Designing a minibinder against a DUF2188 domain-containing protein

A protein surface that mixes nonpolar side chains with acidic ones poses a double problem: hydrocarbon is best hidden from water, whereas charges are costly to hide without a partner. The site considered here, on a DUF2188 domain-containing protein from a Solirubrobacterales bacterium, presented such a mixture across a helix, neighboring strands and loops.

The target sequence was: MSTVRVCTDHRGGWEVELPNRETHVSCDTLDEARSLAYLYAAQAHPCDLVVRDAYDRVLEHELVEHPAIH

The starting design was an 80-residue minibinder: MSEFEKRALAMKRFAEASGGKAEVRRRAEERVKNASAEDLVIAAFELSKIAQYYKRKGDFKTKEAAKEFRNVAIETALNQ

Predicted structure:
Amino acid sequence: MSTVRVCTDHRGGWEVELPNRETHVSCDTLDEARSLAYLYAAQAHPCDLVVRDAYDRVLEHELVEHPAIH
Amino acid sequence: MSEFEKRALAMKRFAEASGGKAEVRRRAEERVKNASAEDLVIAAFELSKIAQYYKRKGDFKTKEAAKEFRNVAIETALNQ
């Protein structure tokens, strides 16, 4: 099962890290990053979505199994 | 010119032709209304990269337009 991660980018923004990839996609806000991460997870279901704060603590952990995506 | 740079330029032209956030949204909705969920995910990630690119260049009008288009793609994939 793959995991998409959301964390801070050390510049006041947020980044989405796709499973097994070097690519990080930056967003200005947590809400933007969470939405983008969920969109990926919904397409890749089943997929874990994990959000971490600036102290590397898990804020959210959702297993996306039955998304409302076309 | 790379494929990314071509798409970034197309976004800039789109932003210029649209003149504002509301028109960006309307035109984006028309462009994606029949797109597959897979294509919408690809578009959302690409538009996020384009927004970051214009942020680094200091072109905030184009950055905001790219973010609005991205939001339309996300919304379309998730619930309409």

All structures and outcomes below reflect a computational view of the interface, and none was measured in a laboratory.

The binder faced the target with its third and fourth helices. From helix 3, V41 lay against target L39 and Q43, and F45 sat among target V16, L18, V25, L36 and Y40. From helix 4, A77 met target I69, and L78 met target Y38 and L39. Binder K55, K63, K67 and R70 formed salt bridges with an acidic patch made of target D28 and E32. Each variant was built from, and compared with, the best design so far, initially the starting design.

The substitutions S48D and L78R together were predicted to destabilize the complex greatly. In helix 3, S48 had grazed target V25, S26 and L36, whereas the aspartate made no lasting contact. In helix 4, the arginine lay against target Q43, the leucine's packing with Y38 and L39 was gone, and the binder adopted a different pose. Charges placed beside nonpolar surface were a plausible cause, although either substitution could have been responsible. Neither was kept.

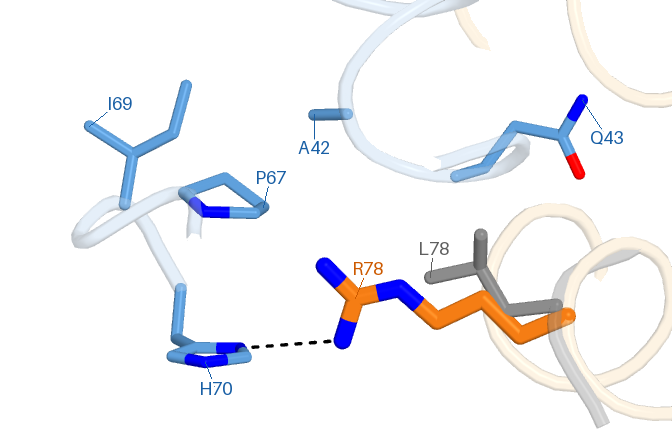
Binder substitution L78R near target A42, Q43, I69 and H70, with the old binder laid onto the new pose, the old side chain gray, the new one orange and target residues blue. The close-ups each come from a single predicted structure, whose polar contacts are dashed; the description keeps to bonds found in a majority of the models.

E38H, in helix 3, was computed to be roughly neutral. Glutamate and histidine alike only brushed target Q43, so the exchange probably had little interaction to disturb or improve. The glutamate stayed.

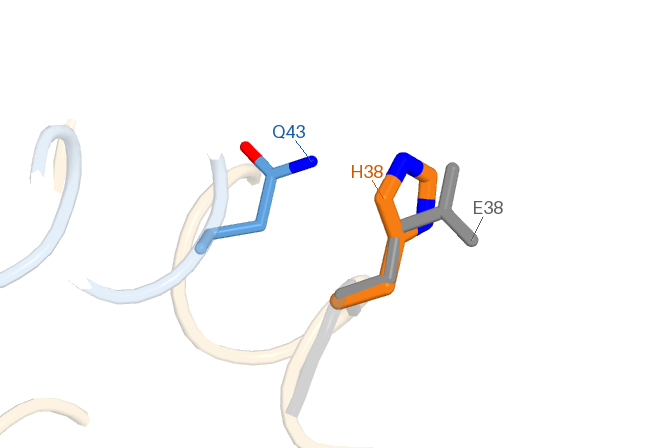
Binder substitution E38H beside target Q43.

For R70F, in helix 4, the computed effect was strongly unfavorable. The arginine had both rested against target E32 and formed a salt bridge with it. Phenylalanine contacted target E32 and L36 but could not pair with the charge. Elsewhere, binder S48 and Q52 gained hydrogen bonds, while A37 and A77 lost contact with target I69. The gains apparently did not repay the cost of placing a nonpolar ring against a carboxylate, and R70 was retained.

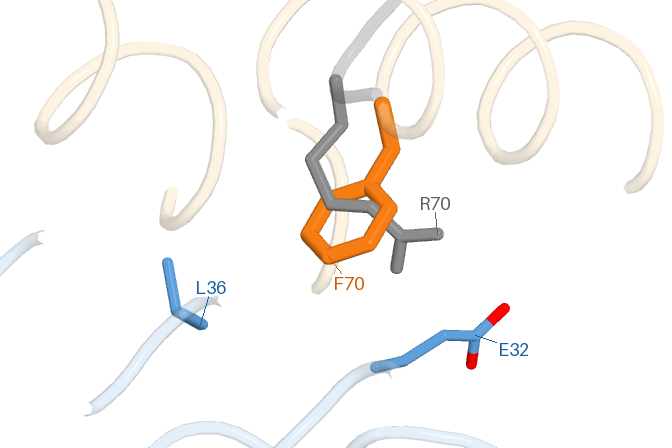
Binder substitution R70F with target E32 and L36.

I74M left the predicted stability about the same. The isoleucine in helix 4 had touched target S35, and the longer methionine also reached L36 and L39. Among other shifts, binder Q52 gained a hydrogen bond to target D28, and binder L78 replaced A77 against target I69. Wider contact did not by itself make a better design, and the substitution was not adopted.

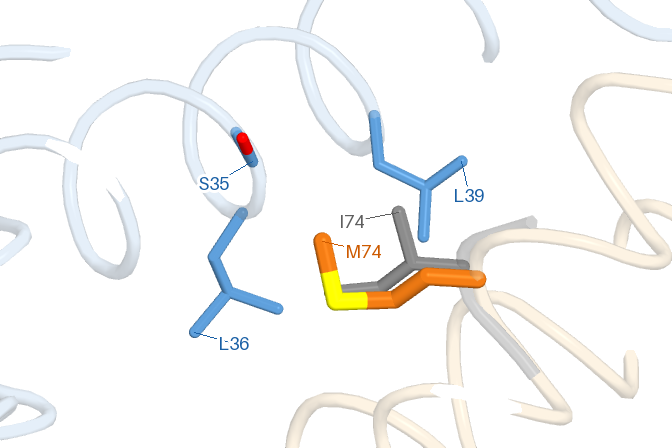
Binder substitution I74M with target S35, L36 and L39.

A44M, in helix 3, was predicted to destabilize the complex severely. The alanine had made only glancing contact with target L36 and L39, yet with methionine the binder could not be placed reliably. One interpretation was that the methyl group occupied a narrow gap with no room for a longer side chain. The starting design remained the best design so far.

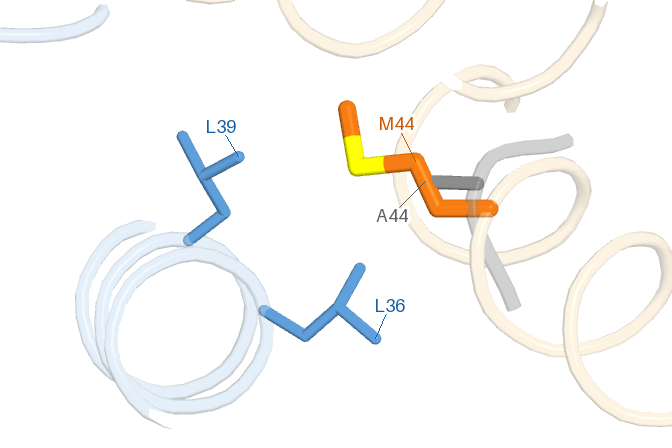
Binder substitution A44M with target L36 and L39.

A77F, near the end of helix 4, was predicted to stabilize the complex. Alanine had reached only target I69, while phenylalanine kept that contact and extended to L39, A42 and Q43 on the target helix. The ring probably covered nonpolar surface between helix and loop, which seemed to outweigh the lost contacts of binder A37 with target I69 and binder I74 with target S35. This variant became the best design so far.

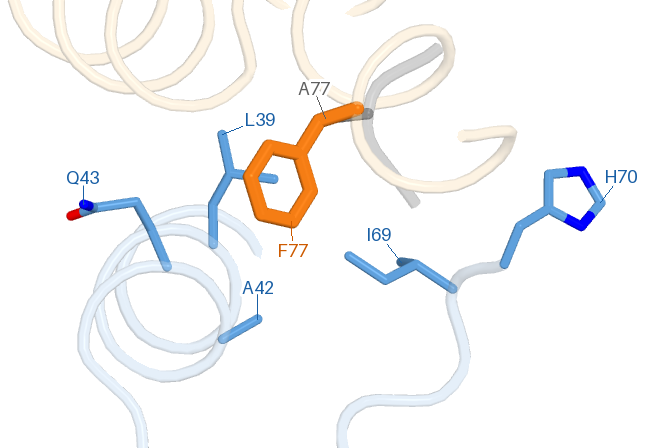
Binder substitution A77F with target L39, A42, Q43, I69 and H70.

Combining V41I with R70Y was computed to be highly unfavorable. Binder V41 had rested on target L39 and Q43, and R70 had paired with target E32, but the variant gave no dependable binding arrangement. Removing the positive charge may have been costly, as it appeared to be in R70F, though the bulkier isoleucine could also have contributed. Both were discarded.

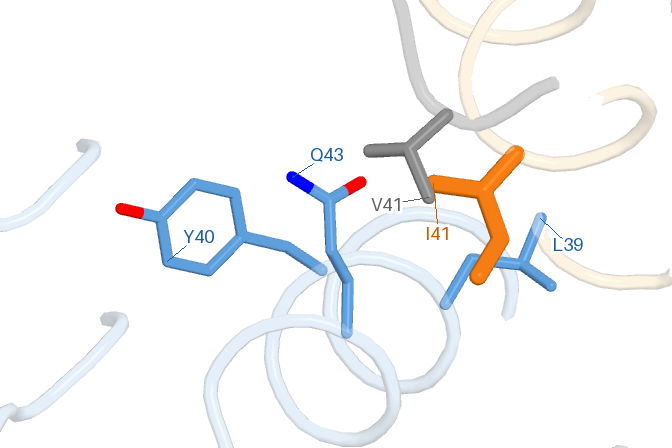
Binder substitution V41I with target L39, Y40 and Q43.

The pair A37K and L78F was computed to be favorable. In helix 3, the lysine just reached target Q43, where alanine had no stable contact. In helix 4, phenylalanine preserved the leucine's contacts with target Y38 and L39 and added A42, although binder I74 no longer met target L39. Broader aromatic packing on the target helix was an attractive explanation, but the substitutions were not made separately. Both were carried forward with A77F.

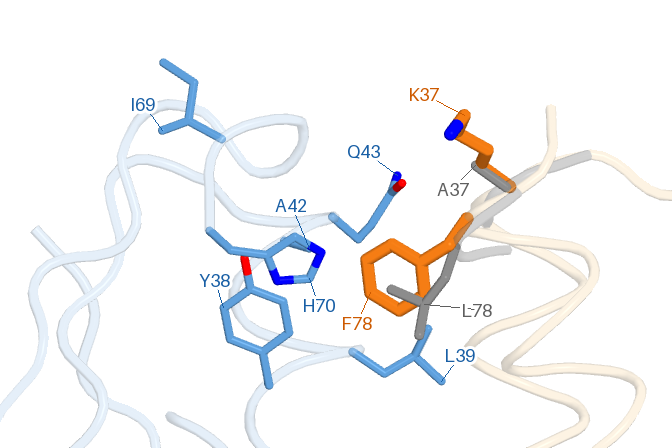
Binder substitutions L78F and A37K with target Y38, L39, A42, Q43, I69 and H70.

V41W with F45M was predicted to destabilize the complex by a wide margin. Tryptophan kept the valine's contacts with target L39, Y40 and Q43 and added a hydrogen bond to Q43. Methionine, however, retained only target L36 and Y40, giving up the strand residues V16, L18 and V25, and binder K49 also lost target V25. Helix 3 appeared to have lost much of its hold on the strands, whether through the missing ring, the bulky tryptophan or both. The pair was dropped.

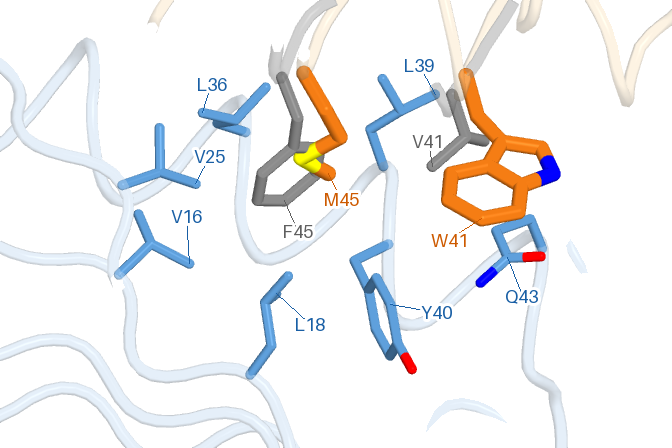
Binder substitutions F45M and V41W with target V16, L18, V25, L36, L39, Y40 and Q43.

E38Y was computed to be unfavorable and was not kept. The binder's glutamate had lightly touched target Q43, and the tyrosine found no consistent partner. Loss of charge alone was an unlikely cause, since histidine had been tolerated here in the starting design. The contacts did not explain the difference.

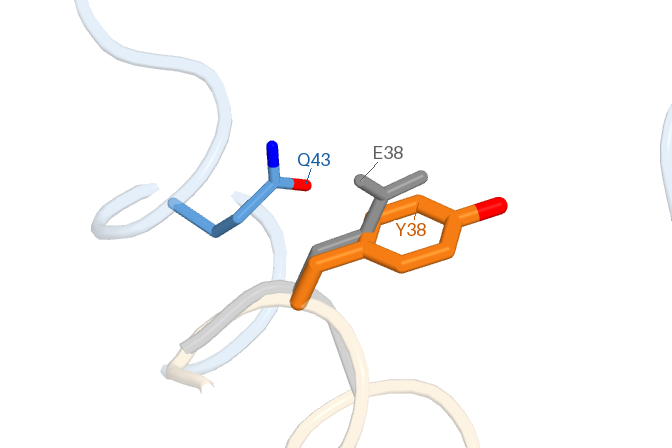
Binder substitution E38Y beside target Q43.

With F77L, a large destabilization was predicted. The ring had spanned target L39, A42 and Q43, but leucine reached only L39. Binder F78 also lost target A42 and binder F45 lost target V16, while binder K37 gained target H70. Taken with the earlier result for alanine, this suggested that position 77 needed the breadth of a ring as well as nonpolar character. F77 stayed.

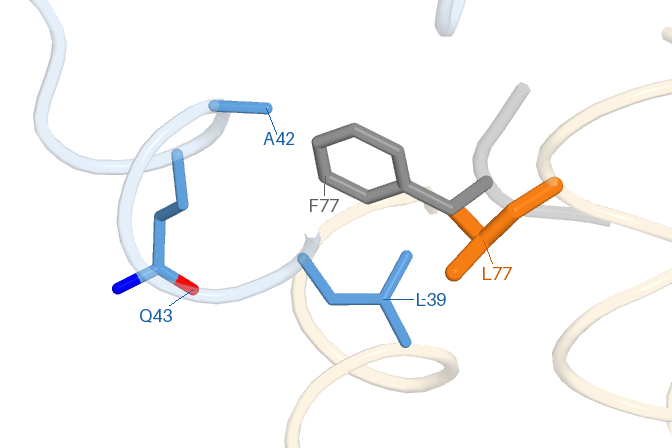
Binder substitution F77L with target L39, A42 and Q43.

A variant carrying K49L and K67R was computed to be strongly unfavorable. Leucine in helix 3 still lay against target V25, and arginine in helix 4 still formed salt bridges with target D28 and E32. The losses came elsewhere, in the packing of binder R70 with target E32 and of binder F78 with target A42. These modest shifts did not readily account for so large an effect. Both lysines were retained.

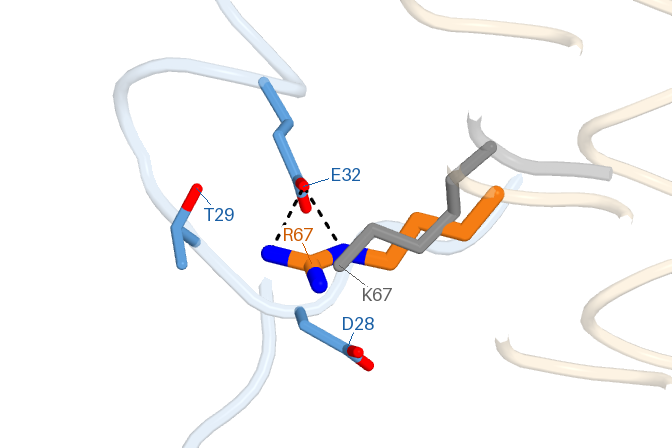
Binder substitution K67R with target D28, T29 and E32.

S48Q, in helix 3, was predicted to stabilize the complex. Serine had scarcely reached target V25, S26 and L36. Glutamine settled against target V25, C27 and L36 and formed a hydrogen bond to the backbone of S26. It probably suited this spot because its methylene groups could lie on nonpolar surface while its neutral amide met the strand backbone. The shorter, charged aspartate, tried earlier alongside L78R, had made no such contacts. S48Q joined the best design so far.

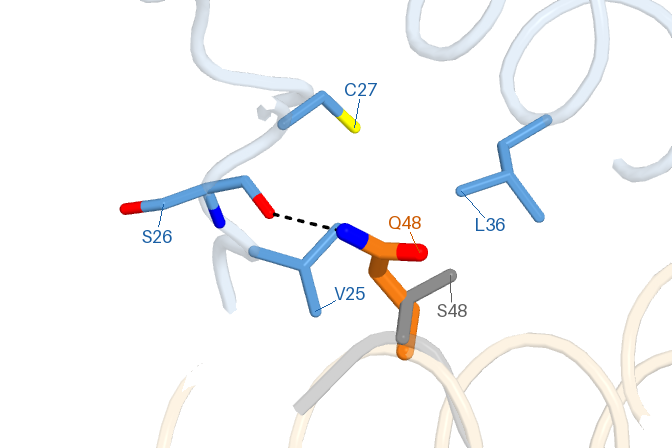
Binder substitution S48Q with target V25, S26, C27 and L36.

Together, A44L and Q52R were predicted to be severely destabilizing. Binder A44 had sat just within reach of target L36 and L39, and Q52 had leaned on target S26, but no trustworthy pose emerged for the variant. The resemblance to A44M suggested crowding at position 44, without excluding a role for the arginine. Neither was carried forward.

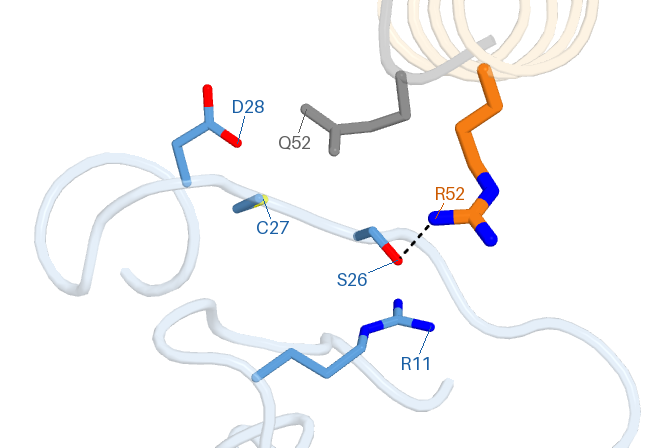
Binder substitution Q52R with target R11, S26, C27 and D28.

K37T and K63R together made essentially no difference to the computed stability. Threonine formed a hydrogen bond to target Q43 in place of the lysine's faint contacts with Q43 and I69, and arginine preserved the salt bridge to target D28. A new hydrogen bond may bring little when it merely replaces one with water. The best design so far was unchanged.

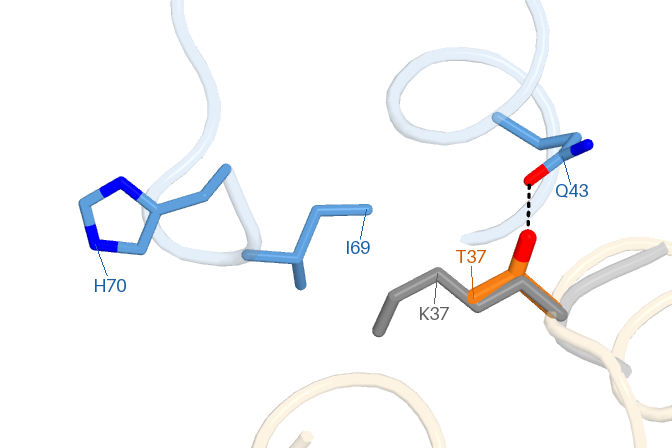
Binder substitution K37T with target Q43, I69 and H70.

A44N was computed to be highly unfavorable and was rejected. Once asparagine replaced the alanine beside target L36 and L39, the binder again had no well-defined placement. A polar side chain had now behaved like methionine, and like leucine in its paired variant, so size was the simplest shared explanation.

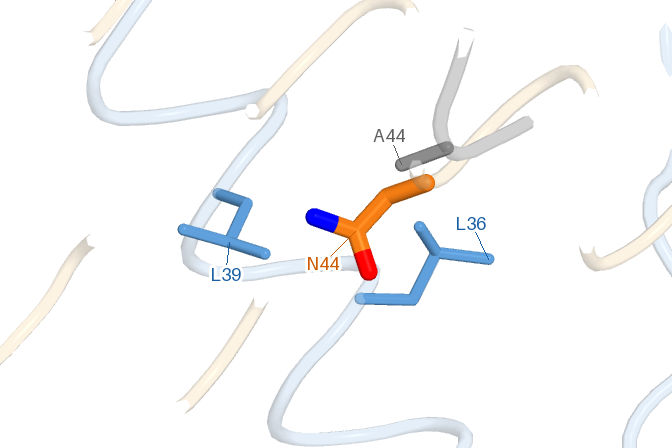
Binder substitution A44N with target L36 and L39.

For F45V, the prediction was a less stable complex. Phenylalanine had nestled among target V16, L18, V25, L36 and Y40, whereas valine only skimmed L18, V25 and L36. Valine was presumably too short to fill the space between helix and strands, a reading consistent with the strand contacts lost in the variant containing F45M. F45 was kept.

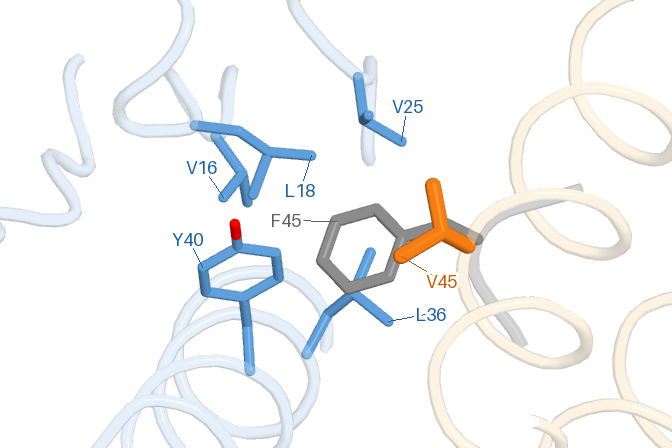
Binder substitution F45V with target V16, L18, V25, L36 and Y40.

K63H, in helix 4, was computed to be about neutral. The lysine's salt bridge with target D28 gave way to a marginal contact, while binder K55 gained packing against D28 and binder K37 against target I69. With binder K55 and K67 still paired with D28, the lost bridge may have been redundant. The substitution was not adopted.

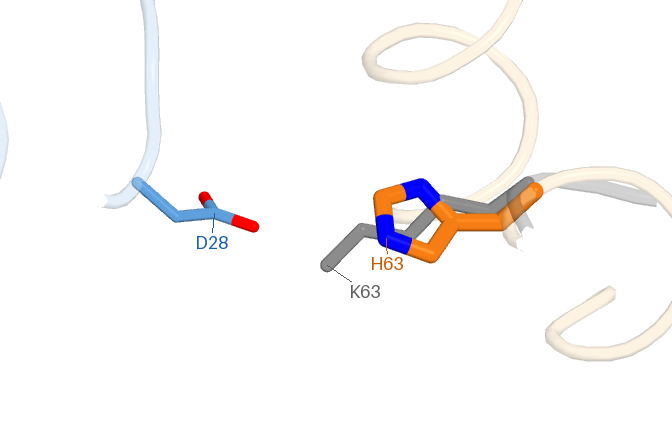
Binder substitution K63H beside target D28.

The best design overall carried A37K, S48Q, A77F and L78F. Its interface was modelled with confidence, and its complex was predicted to be far more stable than that of the starting design.

Its sequence was: MSEFEKRALAMKRFAEASGGKAEVRRRAEERVKNASKEDLVIAAFELQKIAQYYKRKGDFKTKEAAKEFRNVAIETFFNQ

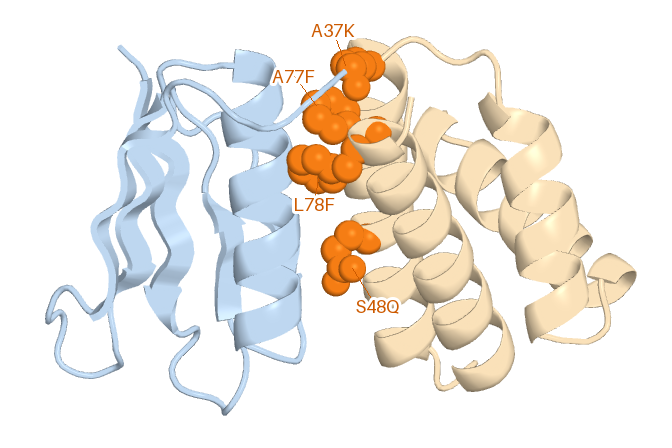
The whole final complex, with the target pale blue, the binder pale orange and the side chains that differ from the start as orange spheres.

Against this target, the predictions favored aromatic side chains on the nonpolar surfaces: binder F45 between the target's strands and helix, and binder F77 across target L39, A42, Q43 and I69. Binder V41 and F78 extended the packing around target L39, although the benefit of F78 was seen only together with K37. At binder position 48, they favored glutamine, long enough to pack against target V25, C27 and L36 and to hydrogen-bond with the backbone of S26. Opposite target D28 and E32, they favored positive side chains, most clearly binder R70, accompanied by K55 and K67, while position 63 tolerated change.

The predictions disfavored smaller side chains at binder positions 45 and 77, an aromatic ring in place of R70 and tyrosine at binder position 38. Variants pairing S48D with L78R, or K49L with K67R, also fared much worse. At binder position 44, facing target L36 and L39, they favored keeping alanine over every larger side chain tried.